The target is an HPr family phosphocarrier protein from Eubacteriales: MVSEKVTIVNPSGLHLLNAVNLSNSVSRYKSSMSFTYENNGMQGTVNLKSILSIVAAGIRQGDTIEICSSGEDEEEALRAAIAAIKSGLGETPE

The starting binder is a nanobody (VHH): QGQLVESGGGLVQPGGSLRLSCADAGDSFRLYLYAWYRQAPGKERELVARILGDEYTAYADFVKGRFTISRDNAKSTLYLQMNSLKPEDTAMYYCARSRLTRSGYSPKPYWGQGTRVTVSA

Predicted structure:
């Protein structure tokens, strides 16, 4: 199992379209993928391959989450998720 | 939209337990985000726990493992099991339901009527 903390940088956070982009970034990997969060008085764990669970977590720009990956391709899957988040999840800065 | 009907509130001593229920009459949809909120006198409503289907739950930090949110989909009923109750848990407890929109789950949930929980010696 590998994990890494990352801060959400896109303006919309993990809204529906951004959650789709995040989930898609890891969909081809065999590893179990999740994130944990502890923000604004709430805590939870979210399956990265569940778009609606990502949306339900209500993660906003500036929130920090911890991506966890476990499986055969765990390092590649983690890197893909982190890269997608750092790229803005389909939102470009103006 | 159907009504949300809460029950199970009451008076309990510190350290006690209660189980709150919320029936979602007439509108049971697995894509709704269900939640329990509470509001103490003079305070703002605050999120206690939320659940989406059987795959996602989240809890407020003040819960500290004392409460468990669950659903019985066959009965269209949401539950909050509250253990190790403290006087500061005294509040009106509201069941809530949020619809999915294009930008995510609505920040303005549909509210139930509430059920009162009082924790005192």
């Amino acid at each position: 199992m590998v994990s890494e903390k990352v801060t959400i940088v896109n303006p919309s956070g993990l809204h529906l379209l951004n959650a789709v982009n995040l989930s898609n970034s890891v969909s081809r990997y065999k590893s179990s993928m999740s994130f944990t969060y502890e923000n604004n008085g709430m805590q939870g764990t979210v399956n990265l391959k569940s778009i609606l669970s990502i949306v339900a977590a209500g993660i906003r720009q500036g929130d920090t989450i911890e991506i966890c990956s476990s499986g055969e391709d765990e390092e590649e899957a983690l890197r893909a998720a982190i890269a997608a988040i750092k790229s803005g999840l389909g939102e470009t800065p103006e | 939209q159907g009504q949300l009907v809460e029950s199970g509130g009451g008076l309990v001593q510190p350290g006690g337990s209660l189980r709150l229920s919320c029936a979602d009459a007439g509108d049971s949809f697995r894509l709704y985000l269900y939640a329990w909120y509470r509001q103490a006198p003079g305070k703002e409503r605050e999120l206690v726990a939320r659940i989406l289907g059987d795959e996602y739950t989240a809890y407020a930090d003040f819960v500290k493992g004392r409460f468990t949110i669950s659903r019985d989909n066959a009965k269209s009923t949401l539950y909050l099991q509250m253990n190790s109750l403290k006087p500061e848990d005294t509040a009106m407890y509201y069941c809530a339901r949020s619809r999915l929109t294009r930008s995510g789950y609505s920040p303005k949930p549909y509210w139930g009527q509430g059920t009162r929980v009082t924790v005192s010696a």

The site combines a helical face of the target, bearing Leu52, Ser53, Val55, Ala56 and Ala57, with a strand running from Met42 to Asn47 and the nearby Tyr37. All three CDR loops of the starting nanobody reach the helix, while CDR2 and part of the framework meet the strand. Residues are numbered sequentially along each chain, not by an antibody scheme. All structures and binding outcomes here are computer predictions, not measurements. Each step edits the best variant so far, called the working design, and is compared with it.

The first step is R102L in CDR3, where the arginine only grazes target Leu16. Predicted binding is essentially unchanged, and the edit is set aside. Leucine is just as marginal a neighbor, so a more hydrophobic side chain apparently finds little to bury here.

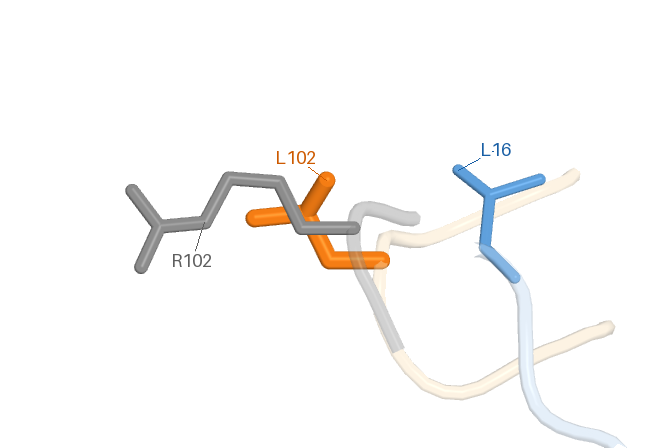
R102L beside target Leu16, with the old side chain in gray, the new one in orange and the target residue in blue. Only one of the repeated predictions is pictured each time, with dashes for its possible hydrogen bonds; the discussion ignores those that don't recur across predictions.

L52F changes a CDR2 leucine that rests against the target's own Leu52. The calculation favors the edit, and it enters the working design. Phenylalanine keeps that contact and extends to target Ser53. Nearby, binder Glu55 and Thr57 gain backbone hydrogen bonds with target Asn47 and Thr45, respectively, and Glu55 settles against target Ser50. The broad ring probably covers the helix better and helps align CDR2 with the strand.

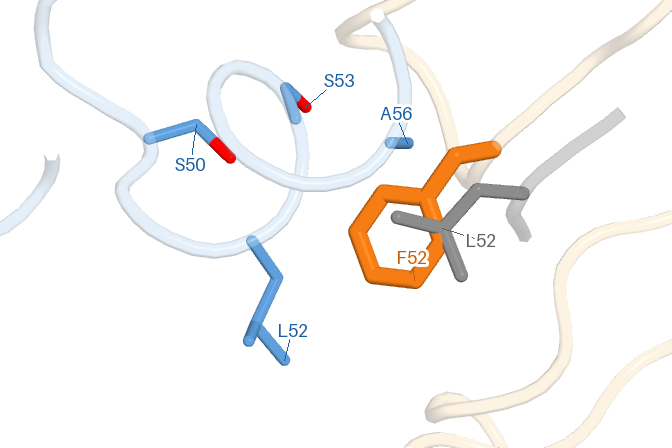
L52F with target Ser50, Leu52, Ser53 and Ala56.

Y56I replaces a CDR2 tyrosine that hydrogen-bonds to target Tyr37 and nestles among that residue, Val46, Ser53, Ala56 and Ala57. Predicted binding is greatly reduced, so tyrosine stays. The variant cannot be placed reliably on the target, leaving no new contacts to interpret. Isoleucine lacks both the flat ring and the hydroxyl, and may be unable to bridge helix and strands.

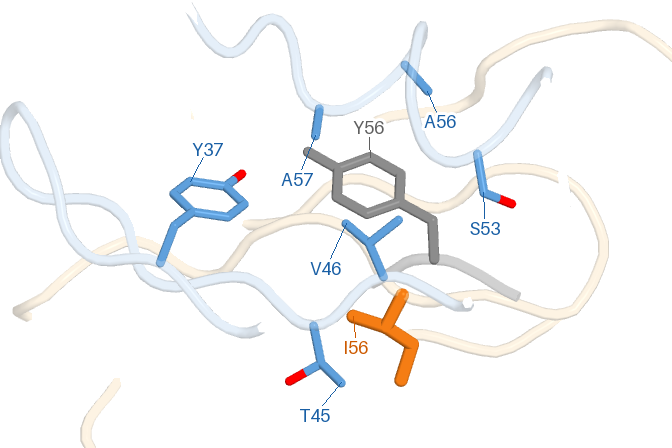
Y56I laid onto the earlier design's pose, with target Tyr37, Val46, Ser53, Ala56 and Ala57.

Y56H puts a smaller, polar aromatic ring in place of the same tyrosine, between target Tyr37 and the helix. It is strongly disfavored by the calculation and is dropped. No dependable binding geometry emerges. Aromatic character alone seems insufficient: histidine has a shorter reach and offers less nonpolar surface to the target's valine and alanines.

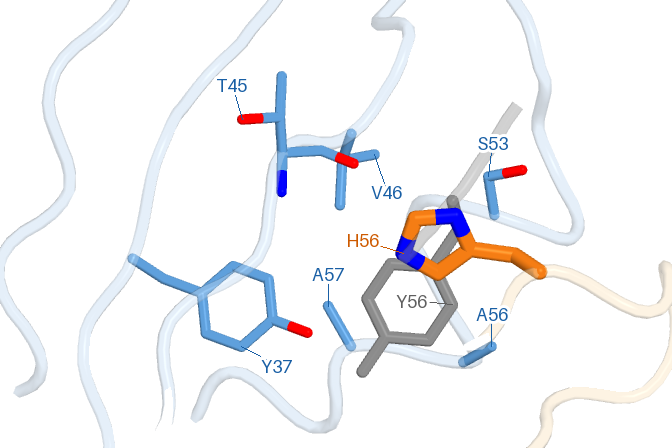
Y56H with target Tyr37, Val46, Ser53, Ala56 and Ala57.

In CDR3, Y105P exchanges a tyrosine that leans on target Ala56. The variant is expected to be a stronger binder and becomes the working design. Proline still touches Ala56, which binder Phe52 now reaches as well. A compact residue may leave more room around this alanine, or proline's restricted backbone may steady the loop; the step does not separate these explanations.

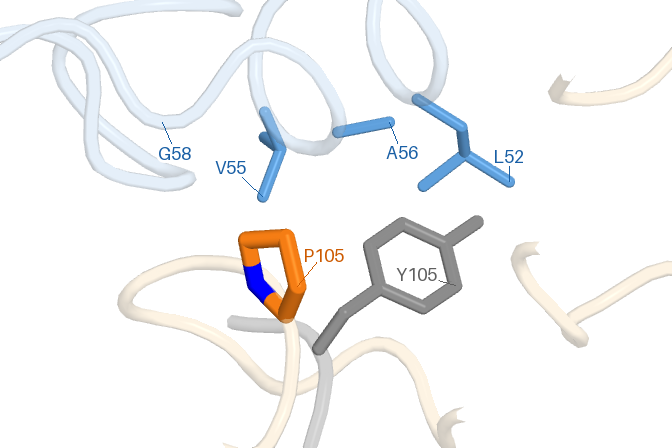
Y105P with target Leu52, Val55, Ala56 and Gly58.

Y56F removes only the hydroxyl of binder Tyr56, the group that bonds to target Tyr37. Predicted binding is reduced, and the edit is not kept. The ring still lies against target Tyr37, Val46, Ala56 and Ala57, but the hydrogen bond is gone. Neither it nor binder Phe52 now touches target Ser53, and binder Glu55 loses its hydrogen bonds to target Asn47. The hydroxyl thus appears to help position the surrounding loop.

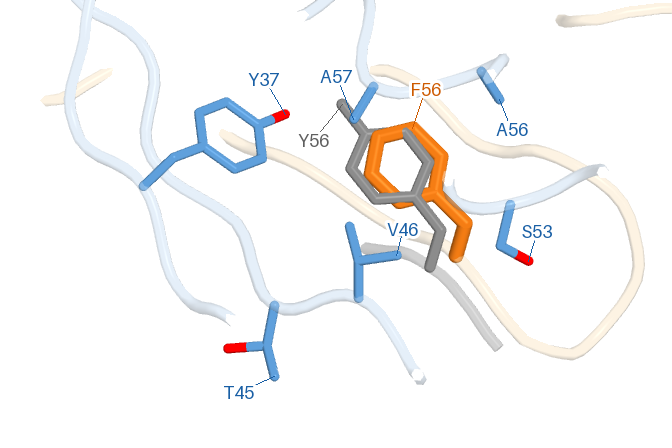
Y56F with target Tyr37, Val46, Ser53, Ala56 and Ala57.

Y59M alters a CDR2 residue whose backbone pairs with that of target Gln43. The calculation has no clear preference, so Tyr59 remains. Methionine makes the same backbone bond, and binder Lys64 gains a hydrogen bond and packing with Gln43, to no evident benefit. The tolerance probably reflects an interaction made by main-chain atoms, which both residues supply.

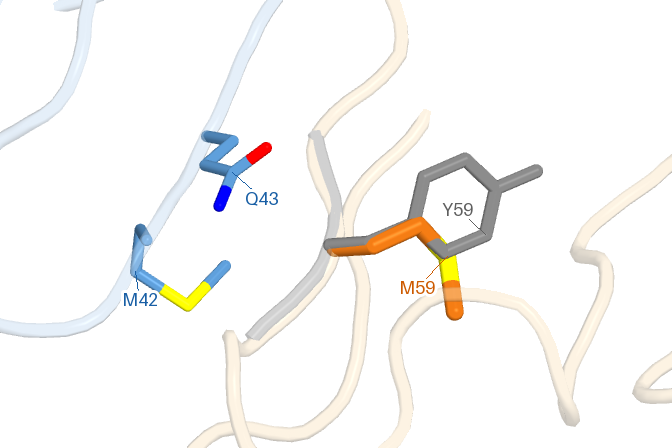
Y59M with target Met42 and Gln43.

S103N lengthens a polar CDR3 residue that only brushes target His15. Predicted binding stays about level, and serine is retained. Asparagine engages the histidine no more closely, which suggests that its amide finds no useful partner at this edge of the site.

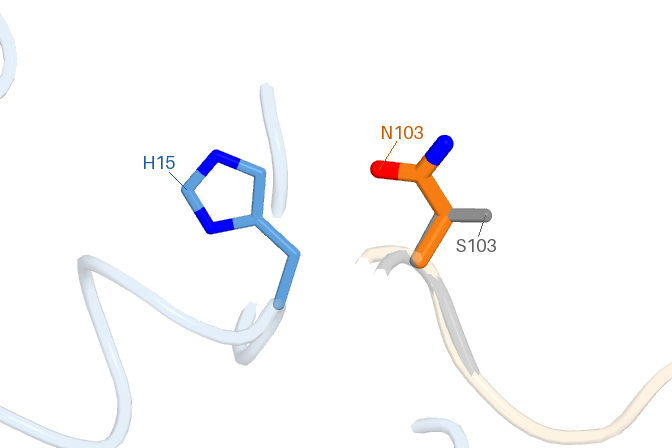
S103N beside target His15.

Y56W brings a larger ring system to the place where tyrosine bonds to target Tyr37 and touches Val46 and the helix. The variant is expected to be a much weaker binder and is set aside. Tryptophan keeps contact with target Val46, Ser53, Ala56 and Ala57 but loses Tyr37 altogether. Binder Phe52 parts from target Ser53, binder Glu55 loses its hydrogen bonds to target Asn47, and binder Asp61 approaches the like-charged target Glu38. The bulky indole probably shifts the binder out of register.

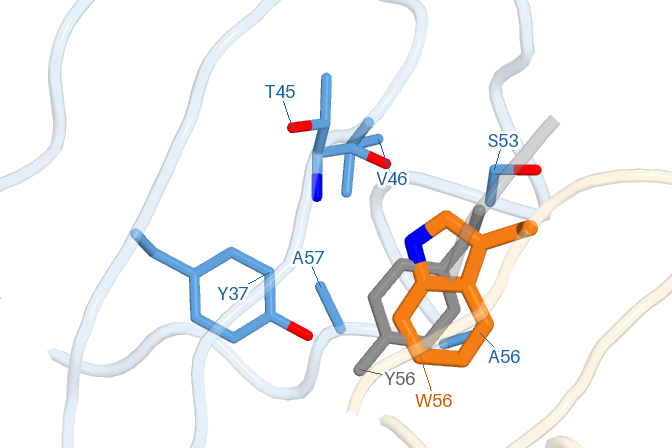
Y56W with target Tyr37, Val46, Ser53, Ala56 and Ala57.

F52T substitutes a small polar residue for the ring covering target Leu52, Ser53 and Ala56. The calculation strongly disfavors it, and Phe52 stays. The modelled complex is too uncertain to show new contacts. Threonine is presumably too short and too polar to cover this largely hydrophobic patch.

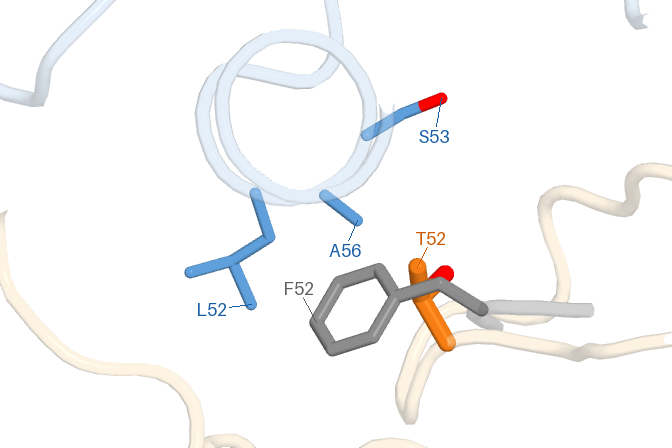
F52T with target Leu52, Ser53 and Ala56.

F52I offers a branched hydrocarbon in place of the ring on those same three helix residues. Predicted binding falls sharply, and the working design stands. Again there is no trustworthy placement on the target. Since isoleucine is thoroughly nonpolar, the position likely depends on shape and reach as well as hydrophobicity.

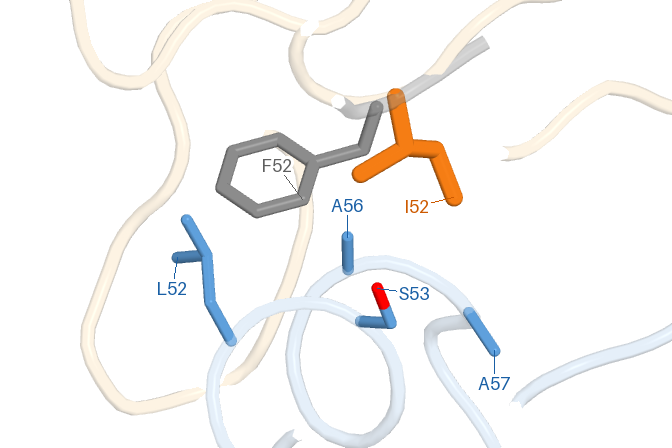
F52I with target Leu52, Ser53, Ala56 and Ala57.

P109I changes a CDR3 proline that has no consistent contact with the target. Predicted binding is much the same, so proline is kept. Isoleucine also stays clear of the interface, the probable reason for the indifference. Binder Phe52 loses its contact with target Ser53, suggesting that this contact is not decisive by itself.

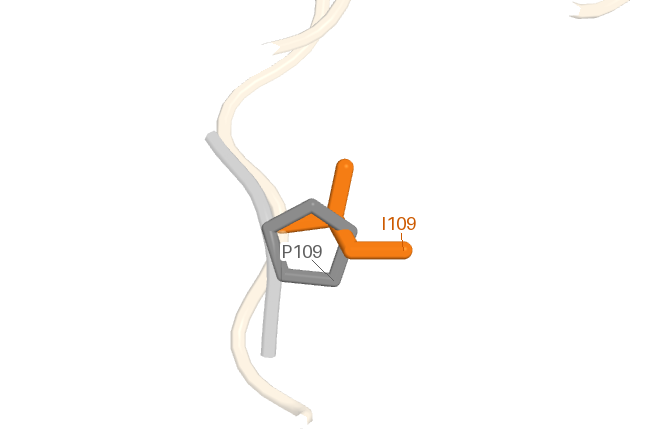
P109I, with no target residue close enough to be drawn.

F52L restores the starting leucine where phenylalanine now spans target Leu52, Ser53 and Ala56. The variant is expected to be a far weaker binder and is not carried forward. Leucine reaches only target Leu52. Binder Glu55 gives up its hydrogen bonds to target Asn47 and trades packing against target Ser50 for a hydrogen bond to it. This largely reverses the changes seen with L52F, supporting the idea that the ring both covers the helix and seats CDR2 on the strand.

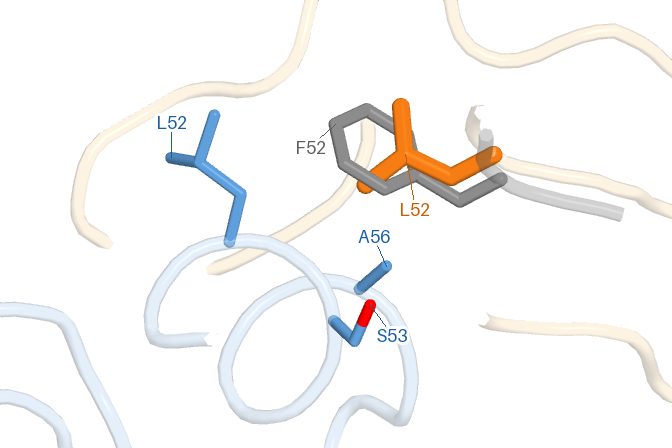
F52L with target Leu52, Ser53 and Ala56.

R50W replaces a CDR2 arginine that donates a hydrogen bond to the backbone of target Ala56. The edit is heavily disfavored by the calculation, and arginine remains. No reliable arrangement of the complex is found. A flexible, positively charged side chain suits the exposed carbonyls at the end of a helix, whereas a rigid indole may crowd the interface; lost polar contact and added bulk cannot be told apart here.

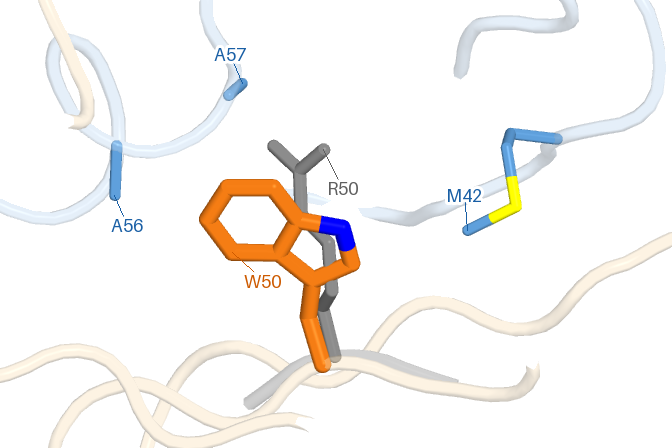
R50W with target Met42, Ala56 and Ala57.

E55D shortens by one methylene a CDR2 residue that lies against target Asn47 and Ser50, holding Asn47 by backbone pairing and a further hydrogen bond. Predicted binding is improved, and the edit joins the working design. Aspartate makes the same set of contacts, so these do not explain the gain. One possibility is that the shorter side chain gives up less freedom on binding.

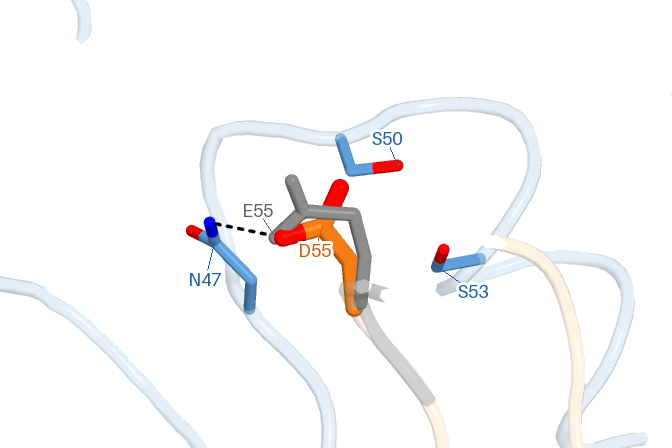
E55D with target Asn47, Ser50 and Ser53.

Y56V places a small branched residue where tyrosine links target Tyr37 and Val46 with the helix. Predicted binding is greatly reduced, and the edit is dropped. Valine touches only target Ser53, and binder Asp55 loses its hold on target Asn47. Binder Arg50 gains hydrogen bonds to target Tyr37 and the Ala57 backbone, and binder Asp61 comes against target Gln43, but these do not compensate. The interface seems to rearrange around a space that valine cannot fill.

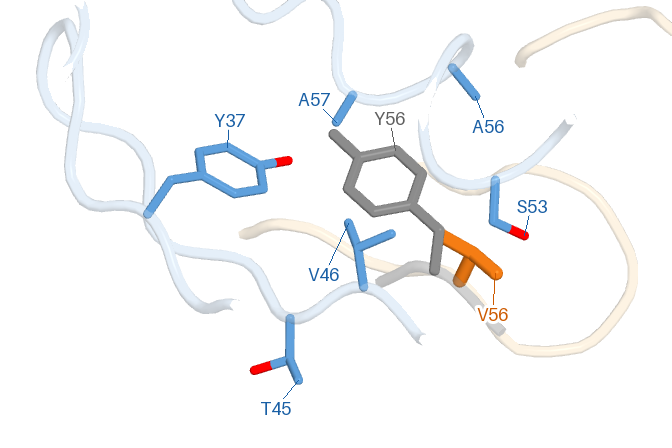
Y56V with target Tyr37, Val46, Ser53, Ala56 and Ala57.

R102M edits the CDR3 arginine, which in the present working design rests against target Leu16 and shares a backbone hydrogen bond with it. Predicted binding is effectively unchanged, so Arg102 stays. Methionine preserves both interactions, and binder Ser103 gains contact with target His15. As with leucine at this position, the positive charge appears dispensable.

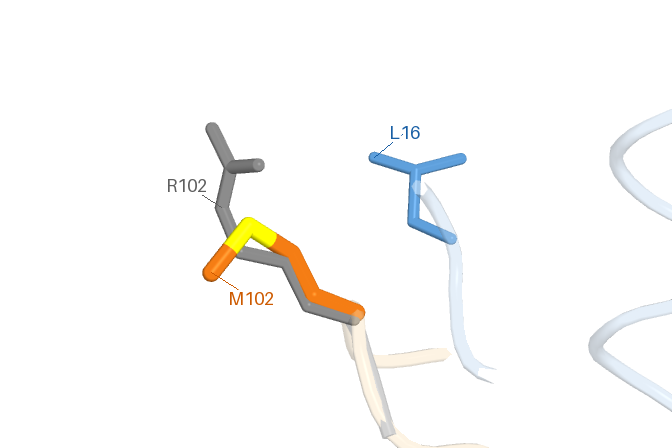
R102M beside target Leu16.

The best design overall carries L52F + E55D + Y105P and is expected to be a much stronger binder than the start, with a confidently modelled interface: QGQLVESGGGLVQPGGSLRLSCADAGDSFRLYLYAWYRQAPGKERELVARIFGDDYTAYADFVKGRFTISRDNAKSTLYLQMNSLKPEDTAMYYCARSRLTRSGPSPKPYWGQGTRVTVSA

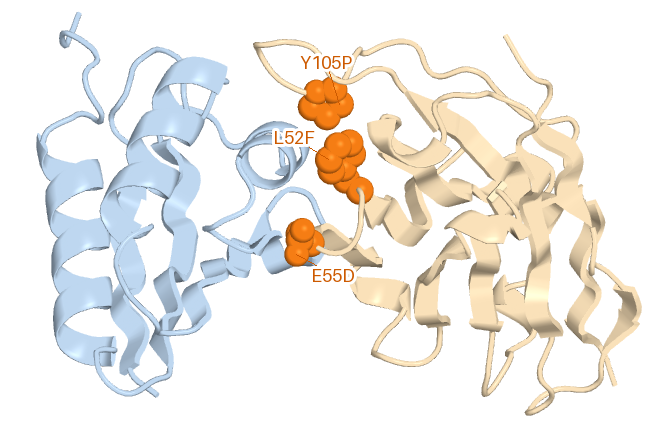
The final complex, with the target in pale blue, the binder in pale orange and side chains that differ from the start as orange spheres.

Against this target, the predictions favor a binder that covers the helix with aromatic rings while pairing its backbone with the adjacent strand. CDR2 carries most of this interface. Binder position 56 calls for tyrosine, whose ring fits between target Val46 and the helix and whose hydroxyl reaches target Tyr37. Position 52 calls for phenylalanine, spread across target Leu52, Ser53 and Ala56. At position 55, aspartate is preferred to glutamate. Binder residues 55, 57, 59 and 61 form a ladder of backbone hydrogen bonds with target Asn47, Thr45, Gln43 and Gly41, and framework Leu47 adds contact with target Met42.

CDR3 completes the cover of the helix, with Leu100 against target Leu52, Val55 and Ala56, and with proline favored over tyrosine at position 105. The edits tried at binder positions 59, 102, 103 and 109 make little predicted difference. What the calculation disfavors is disturbance of the CDR2 core: smaller, nonaromatic residues at 52, tryptophan in place of Arg50, and any replacement tried for Tyr56, whether smaller, larger or merely lacking the hydroxyl.